Q: The target is a DUF4164 domain-containing protein, possibly a single domain of it: MSNESSMSEAELNNRIRILEDNIRQLIEQAAAASGERNEARIADRLSQQNEELERLTRERDARSKK

The starting design is a 93-residue minibinder: SGVLDEAERILREIEAGASPELRADIRRLQRMFREFRAAFRAGDPEADRLFSEVIYFGIDIMRKFPEAATRLRLLLTNLAVYVYRAKEAARSQ

In silico complex, binder last:
């Protein structure tokens, strides 16, 4: 759908903020969670969303600084 | 071992650049993390409670000090994944 290289800086920042908030919520769930099924799901989602956040952050840094 | 060592390194880096208020909170978090780490290595059931305390206090620092939020979020994310993967592996074996 969207191409990351064609995203505006504002759109990129907004997507980063959404991921940051989602990851914060997942971290809080990890602190409160019990049960192995729930733990595995949270870890999978954290890993996936953190990987995406790292990718988007690198794109932002490459654009705005150098 | 690498994840926990990296977490301590990140906390030291944040501490070195911190305002006095942030530095005080980071030093408290470092002490909490070391207690968690010792309990986790020992298989102490208190590790679960200490893990939760580290996470909640880390999130409080993130909210209070946006300048530390990016590094703390990465630290807490990697810690949570590491702890859950380790618990999962122990149950499977």
């Amino acid at each position: 759908m969207s191409n990351e290289s064609s995203m505006s800086e504002a759109e990129l920042n907004n997507r980063i903020r959404i991921l940051e908030d989602n990851i914060r919520q997942l971290i809080e769930q990890a602190a409160a969670a019990s049960g192995e099924r729930n733990e595995a799901r949270i870890a999978d989602r954290l890993s996936q969303q953190n990987e995406e956040l790292e990718r988007l952050t690198r794109e932002r840094d490459a654009r705005s600084k150098k | 071992s690498g994840v926990l060592d990296e977490a301590e390194r990140i906390l030291r880096e944040i501490e070195a650049g911190a305002s006095p208020e942030l530095r005080a909170d980071i030093r408290r978090l470092q002490r909490m993390f070391r207690e968690f780490r010792a309990a986790f290595r020992a298989g102490d059931p208190e590790a679960d409670r200490l893990f939760s305390e580290v996470i909640y206090f880390g999130i409080d620092i993130m909210r209070k000090f946006p300048e530390a939020a990016t590094r703390l979020r990465l630290l807490l994310t990697n810690l949570a994944v590491y702890v859950y993967r380790a618990k999962e592996a122990a149950r499977s074996q």

Where do they meet?

A: Binder helices 3 and 4 lie against a mostly helical site. There the target offers nonpolar residues, including I23, I27, A30, A31, I42, A43 and L46, along with acidic ones such as E20, E28, E36, E39 and D44. All structures and binding outcomes here are computed predictions, not measurements.

Q: What does I55W do in binder helix 3?

A: It is predicted to be severely damaging. Binder I55 nestles against target I27 and A31, whereas the tryptophan mutant cannot be placed reliably on the target. Its large ring system probably does not fit between the helices. The starting design remains the current lead.

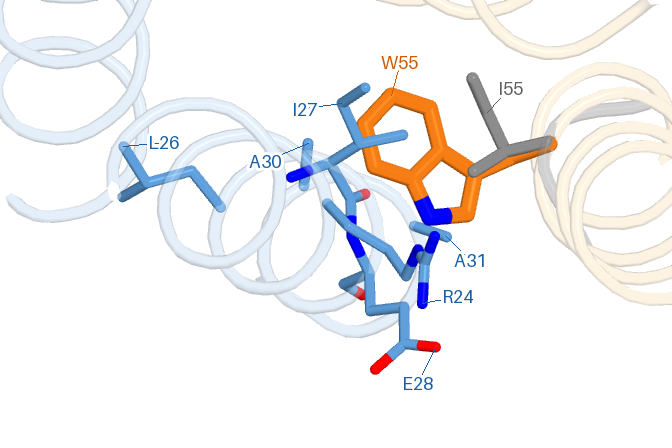
I55W overlaid on the earlier pose near target R24, I27 and A31, with the old side chain gray, the new one orange and target residues blue. These views use one predicted model apiece and draw its polar contacts as dashes; the text goes by what most predictions agree on, which may be fewer bonds.

Q: And R85K, in helix 4?

A: This mutant is expected to be a weaker binder. Arginine touches target A43 and forms a salt bridge with D44, while lysine finds no lasting partner. Binder Y84 also shifts, leaving target A30 and I42 for A40. Lysine keeps the charge but may lack the reach.

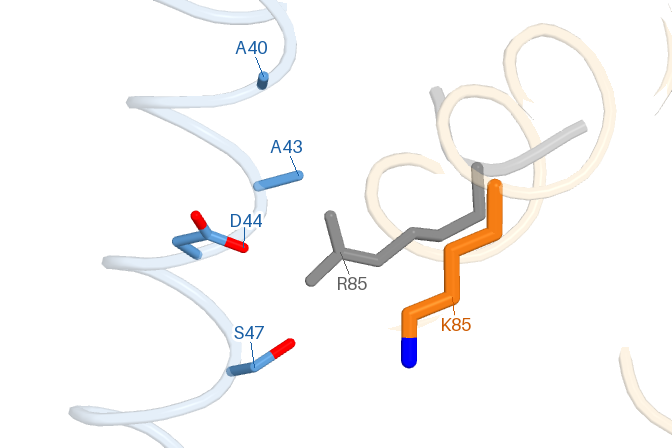
R85K beside target A40, A43, D44 and S47.

Q: How does R73H, in the same helix, compare?

A: It underperforms the current lead in silico. Histidine still rests against target E20 and I23, but a hydrogen bond to the E20 backbone replaces the salt bridge. Among other shifts, binder T77 trades target L46 for I23, so the cost may extend beyond the lost charge pair.

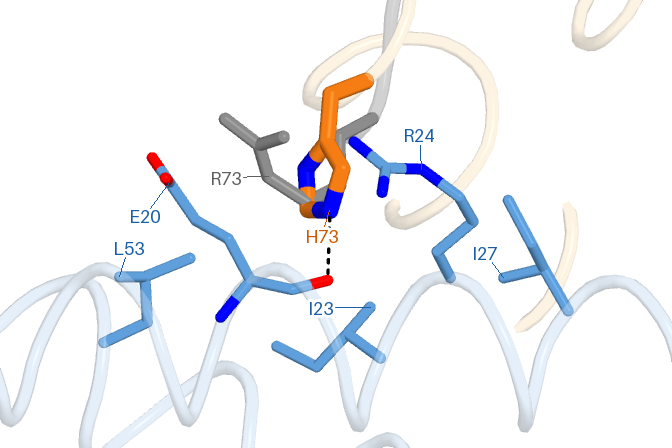
R73H with target E20, I23 and their neighbors.

Q: What happens with S52Y in helix 3?

A: Weaker binding is predicted. The small serine hydrogen-bonds to the backbone of target A31. Tyrosine still touches A31 but bonds to the backbone of A33, in a target loop. The longer side chain seems an imperfect substitute where the chains approach closely.

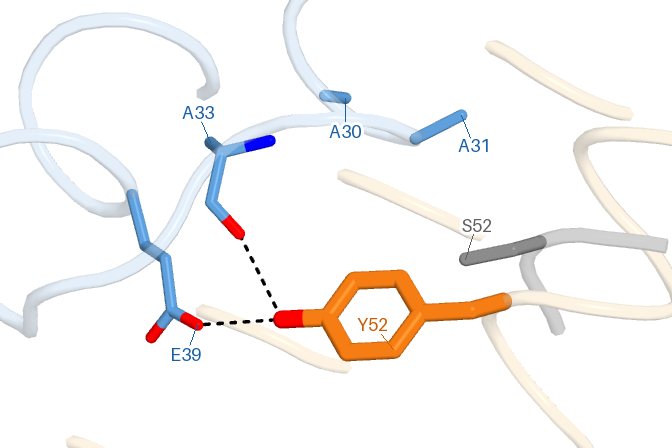
S52Y near target A30, A31, A33 and E39.

Q: And S52E?

A: That is expected to be a much weaker binder than the current lead. Glutamate touches target A31 but makes no backbone hydrogen bond. Unlike serine and tyrosine, it has no hydroxyl to donate one, and its charge may be uncomfortable against alanine.

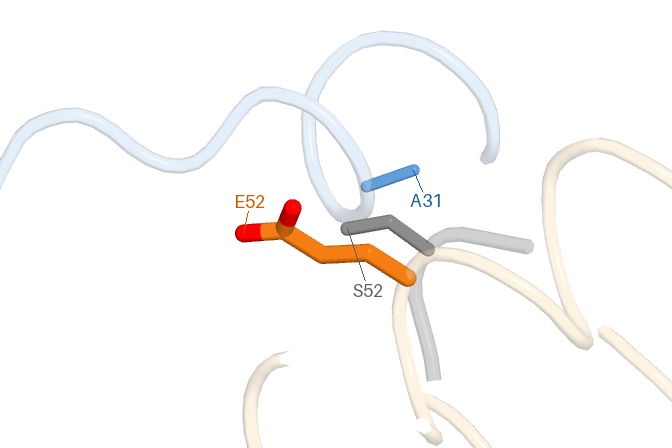
S52E next to target A31.

Q: What about R41E in helix 2 together with E88R in helix 4?

A: The pair is predicted to be tolerated, with essentially no change. Neither side chain at binder position 41 engages the target steadily. Binder R88 picks up target A40, and binder R73 reaches target L53, without a net benefit. This mutant is not carried forward.

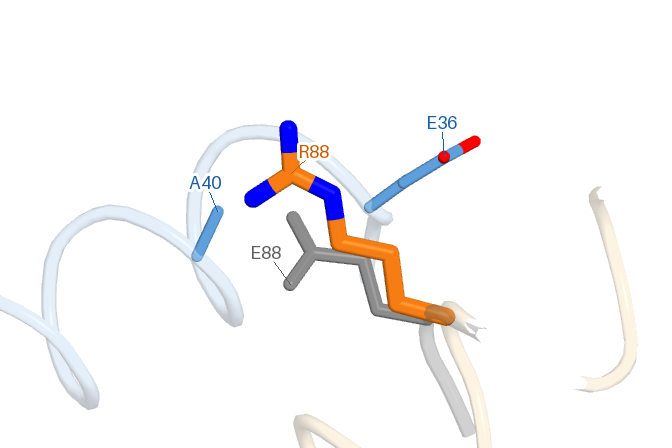
E88R alongside target E36 and A40.

Q: How does Y84I fare in helix 4?

A: It outperforms the starting design in silico and becomes the current lead. Tyrosine lies against target A30, E39, I42 and A43 and hydrogen-bonds to the A30 backbone. Isoleucine retains only E39 and A43, so the contacts do not explain the gain. Possibly burying tyrosine's polar hydroxyl costs more than its bond repays.

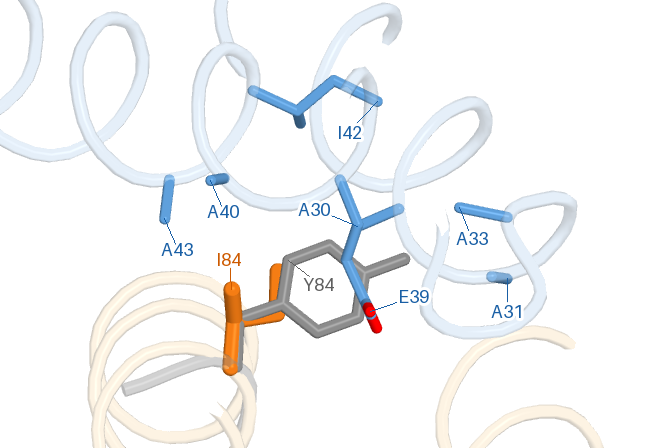
Y84I among target A30, E39, I42 and A43.

Q: With I84 in place, what does R73K do?

A: The mutation is predicted to be highly damaging. Lysine preserves both the packing against target E20 and I23 and the E20 salt bridge, leaving no obvious cause. Arginine's flat guanidinium group may offer a hydrogen-bonding geometry that lysine's amine cannot match.

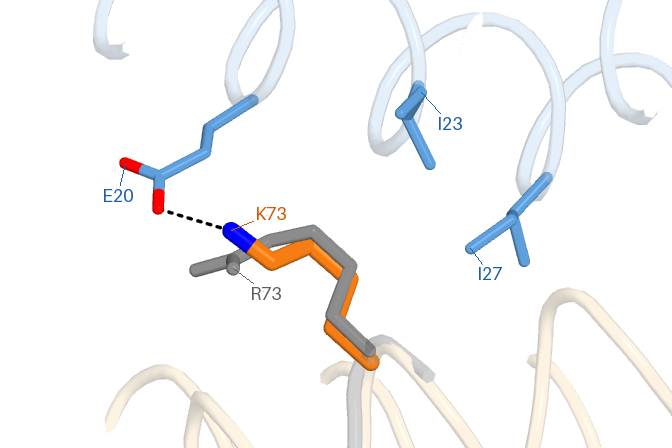
R73K facing target E20, I23 and I27.

Q: What if R73I is combined with R91L, farther along helix 4?

A: A far weaker binder is expected. Isoleucine stays against target E20 and I23 but cannot form the salt bridge. Binder R91 only grazes target G35 in the current lead, and leucine there has no consistent partner. Position 73 looks the likelier cause, though this mutant cannot separate the two.

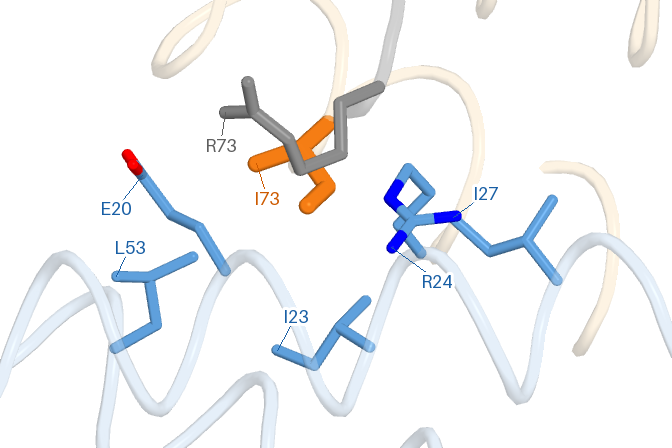
R73I with target E20, I23, R24, I27 and L53.

Q: What is the outcome for I84H?

A: It underperforms by a wide margin in silico. Histidine keeps isoleucine's contacts with target E39 and A43 and adds A40, so touching more residues is not sufficient. A polar ring is plausibly a poor match for these alanines, whose methyl groups cannot replace its hydrogen bonds to water.

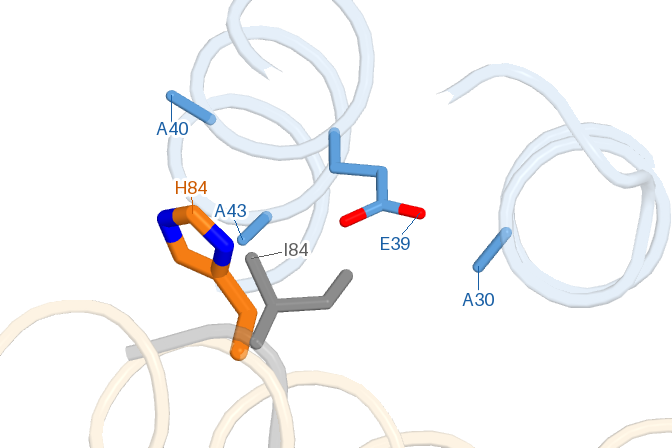
I84H beside target A30, E39, A40 and A43.

Q: And I59L in helix 3, paired with E88R?

A: Together they are predicted to be advantageous, and both join I84 in the current lead. Leucine sits against target I27 and E28, as isoleucine does, and binder position 88 touches target A40 before and after. The unchanged partners leave the gain unexplained. Leucine may fit more comfortably, and arginine may suit the acidic surroundings. Neither mutation can take sole credit, and E88R brings no net gain when paired with R41E.

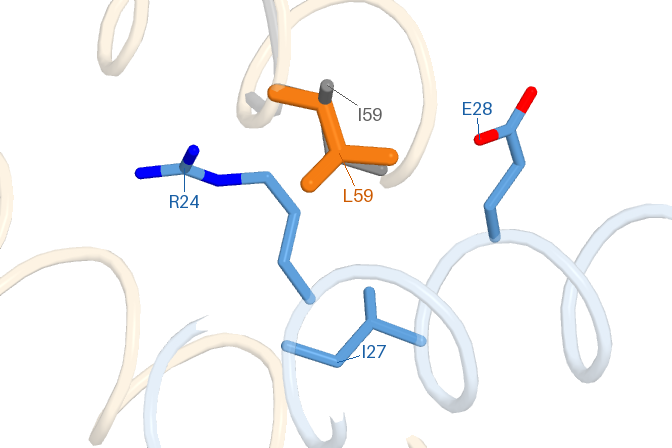
I59L near target R24, I27 and E28.

Q: How does R73V behave on that background?

A: It is expected to bind much more weakly. Valine maintains contact with target E20 and I23 but gives up the salt bridge, and binder S52 loses its packing against target A31. New hydrogen bonds, from binder T70 to target E20 and binder N78 to target N50, apparently do not compensate.

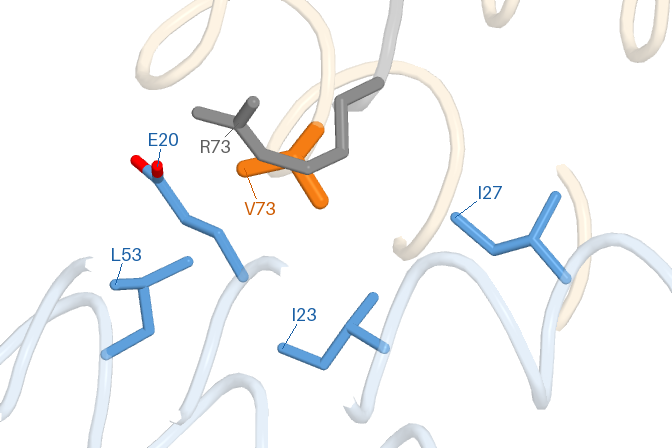
R73V alongside target E20, I23, I27 and L53.

Q: What about R73D with T77W, a helical turn away?

A: The combination is predicted to be very damaging. In the current lead, binder R73 pairs with target E20, and binder T77 fits against target L46 and N50. The mutant has no dependable bound arrangement. Aspartate could repel the glutamate and tryptophan could crowd the interface, but their shares are unknown.

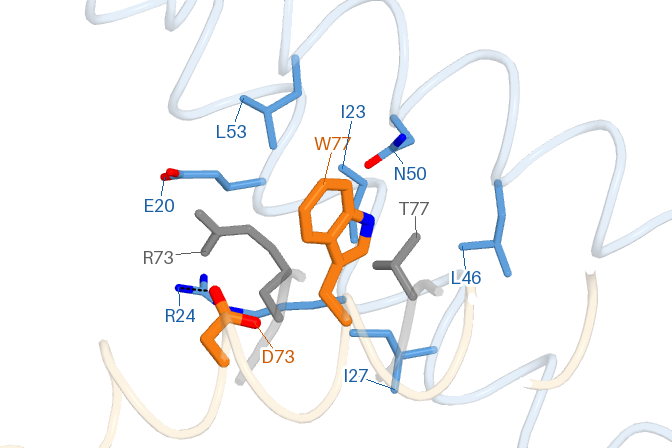
T77W and R73D with target E20, I23, L46 and N50.

Q: What does L76Y do in helix 4?

A: It underperforms the current lead in silico. Both side chains meet target I27, but with tyrosine, binder S52 no longer packs against target A31. Leucine probably suits this nonpolar spot better than a bulkier ring with a polar tip.

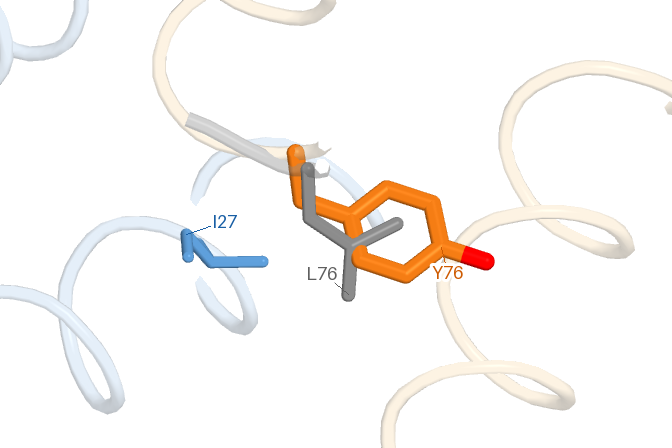
L76Y next to target I27.

Q: And R73K, now that L59 and R88 are present?

A: Again, a much weaker binder is expected. Lysine reproduces arginine's contacts with target E20 and I23, salt bridge included, while packing between binder S52 and target A31 drops away. The same outcome on two backgrounds suggests that positive charge alone is not enough here.

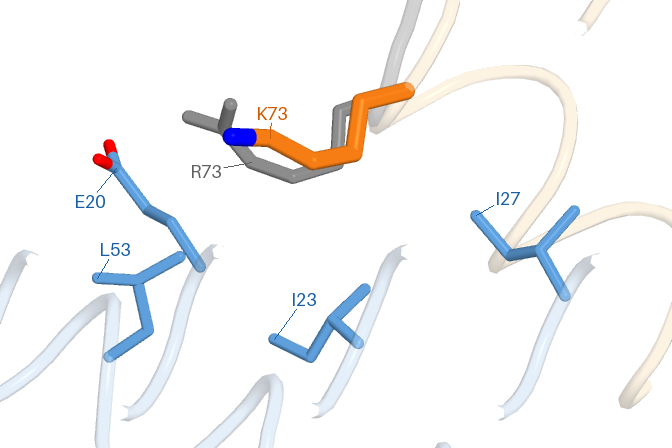
R73K near target E20, I23, I27 and L53.

Q: How about I84A?

A: It is predicted to be tolerated, about level with the current lead, which keeps I84. Alanine holds on to target E39 but loses A43, while binder D48 and K87 gain hydrogen bonds to target S34. Those may offset the lost packing, or being nonpolar may matter more here than size.

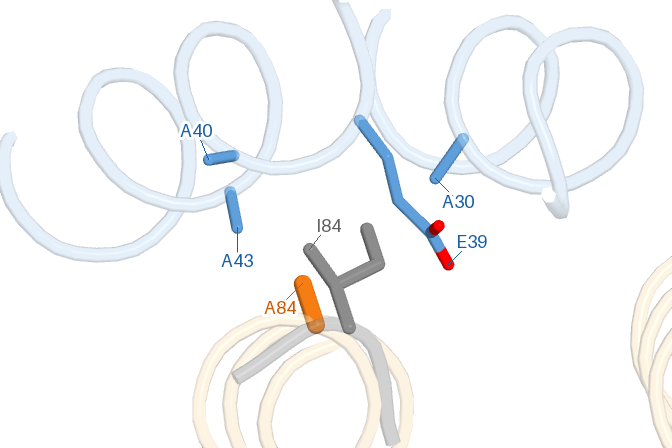
I84A with target A30, E39, A40 and A43.

Q: And I84F?

A: This mutant is expected to be a stronger binder, and it becomes the current lead. Phenylalanine keeps target E39 and A43 and extends to A30, A33 and I42, while binder F51 gains contact with target A30. The ring covers much the same surface as the starting tyrosine, without a hydroxyl. Taken with isoleucine, alanine and histidine, this suggests a patch that rewards broad nonpolar coverage and penalizes polar groups.

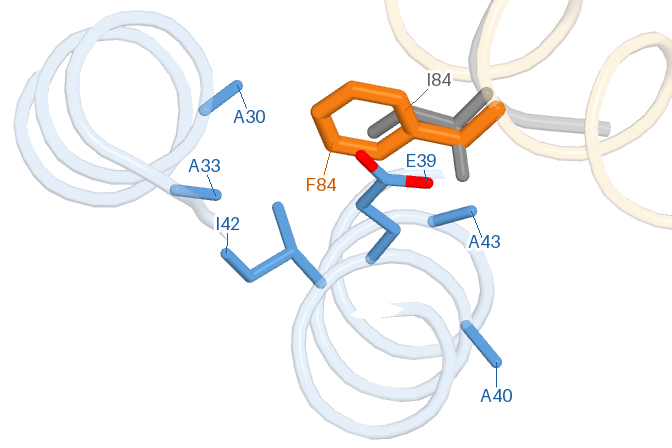
I84F among target A30, A33, E39, I42 and A43.

Q: Which design comes out best overall?

A: The one carrying I59L, Y84F and E88R relative to the start, which it far outperforms in silico: SGVLDEAERILREIEAGASPELRADIRRLQRMFREFRAAFRAGDPEADRLFSEVIYFGLDIMRKFPEAATRLRLLLTNLAVYVFRAKRAARSQ

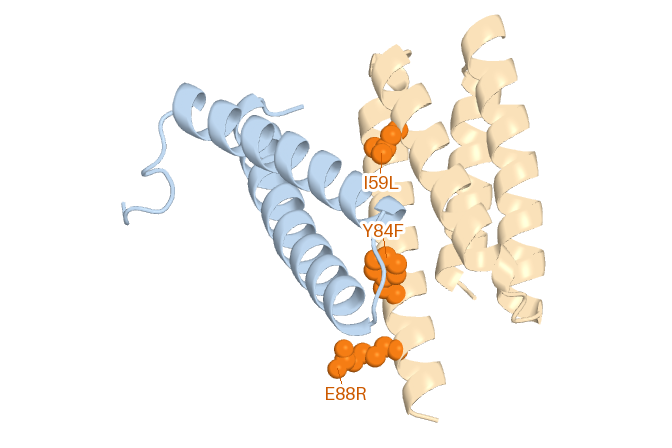
The final complex, with the target pale blue, the binder pale orange and the side chains changed by I59L, Y84F and E88R as orange spheres.

Q: What does this target want from a binder?

A: The predictions favor a nonpolar center with positive charges around it. In the confidently modelled final interface, binder I55, L59 and L76 gather around target I27, while binder F51 and Y56 meet target A30 and A31, respectively. Binder T77 and V81 cover target L46. Position 84 does best with phenylalanine, spanning target A30 to A43, and position 52 with a small serine that bonds to the target's A31 backbone.

Around that center, the predictions favor arginine at binder positions 73 and 85, paired with target E20 and D44. Binder K87 and R91 form salt bridges with target E39, and binder R88 rests against target E36, although their individual contributions are untested.

They disfavor bulky aromatic rings at binder positions 52, 55 and 76, glutamate at 52, and polar rings at 84. They also argue against replacing R73 or R85, even with a lysine of the same charge.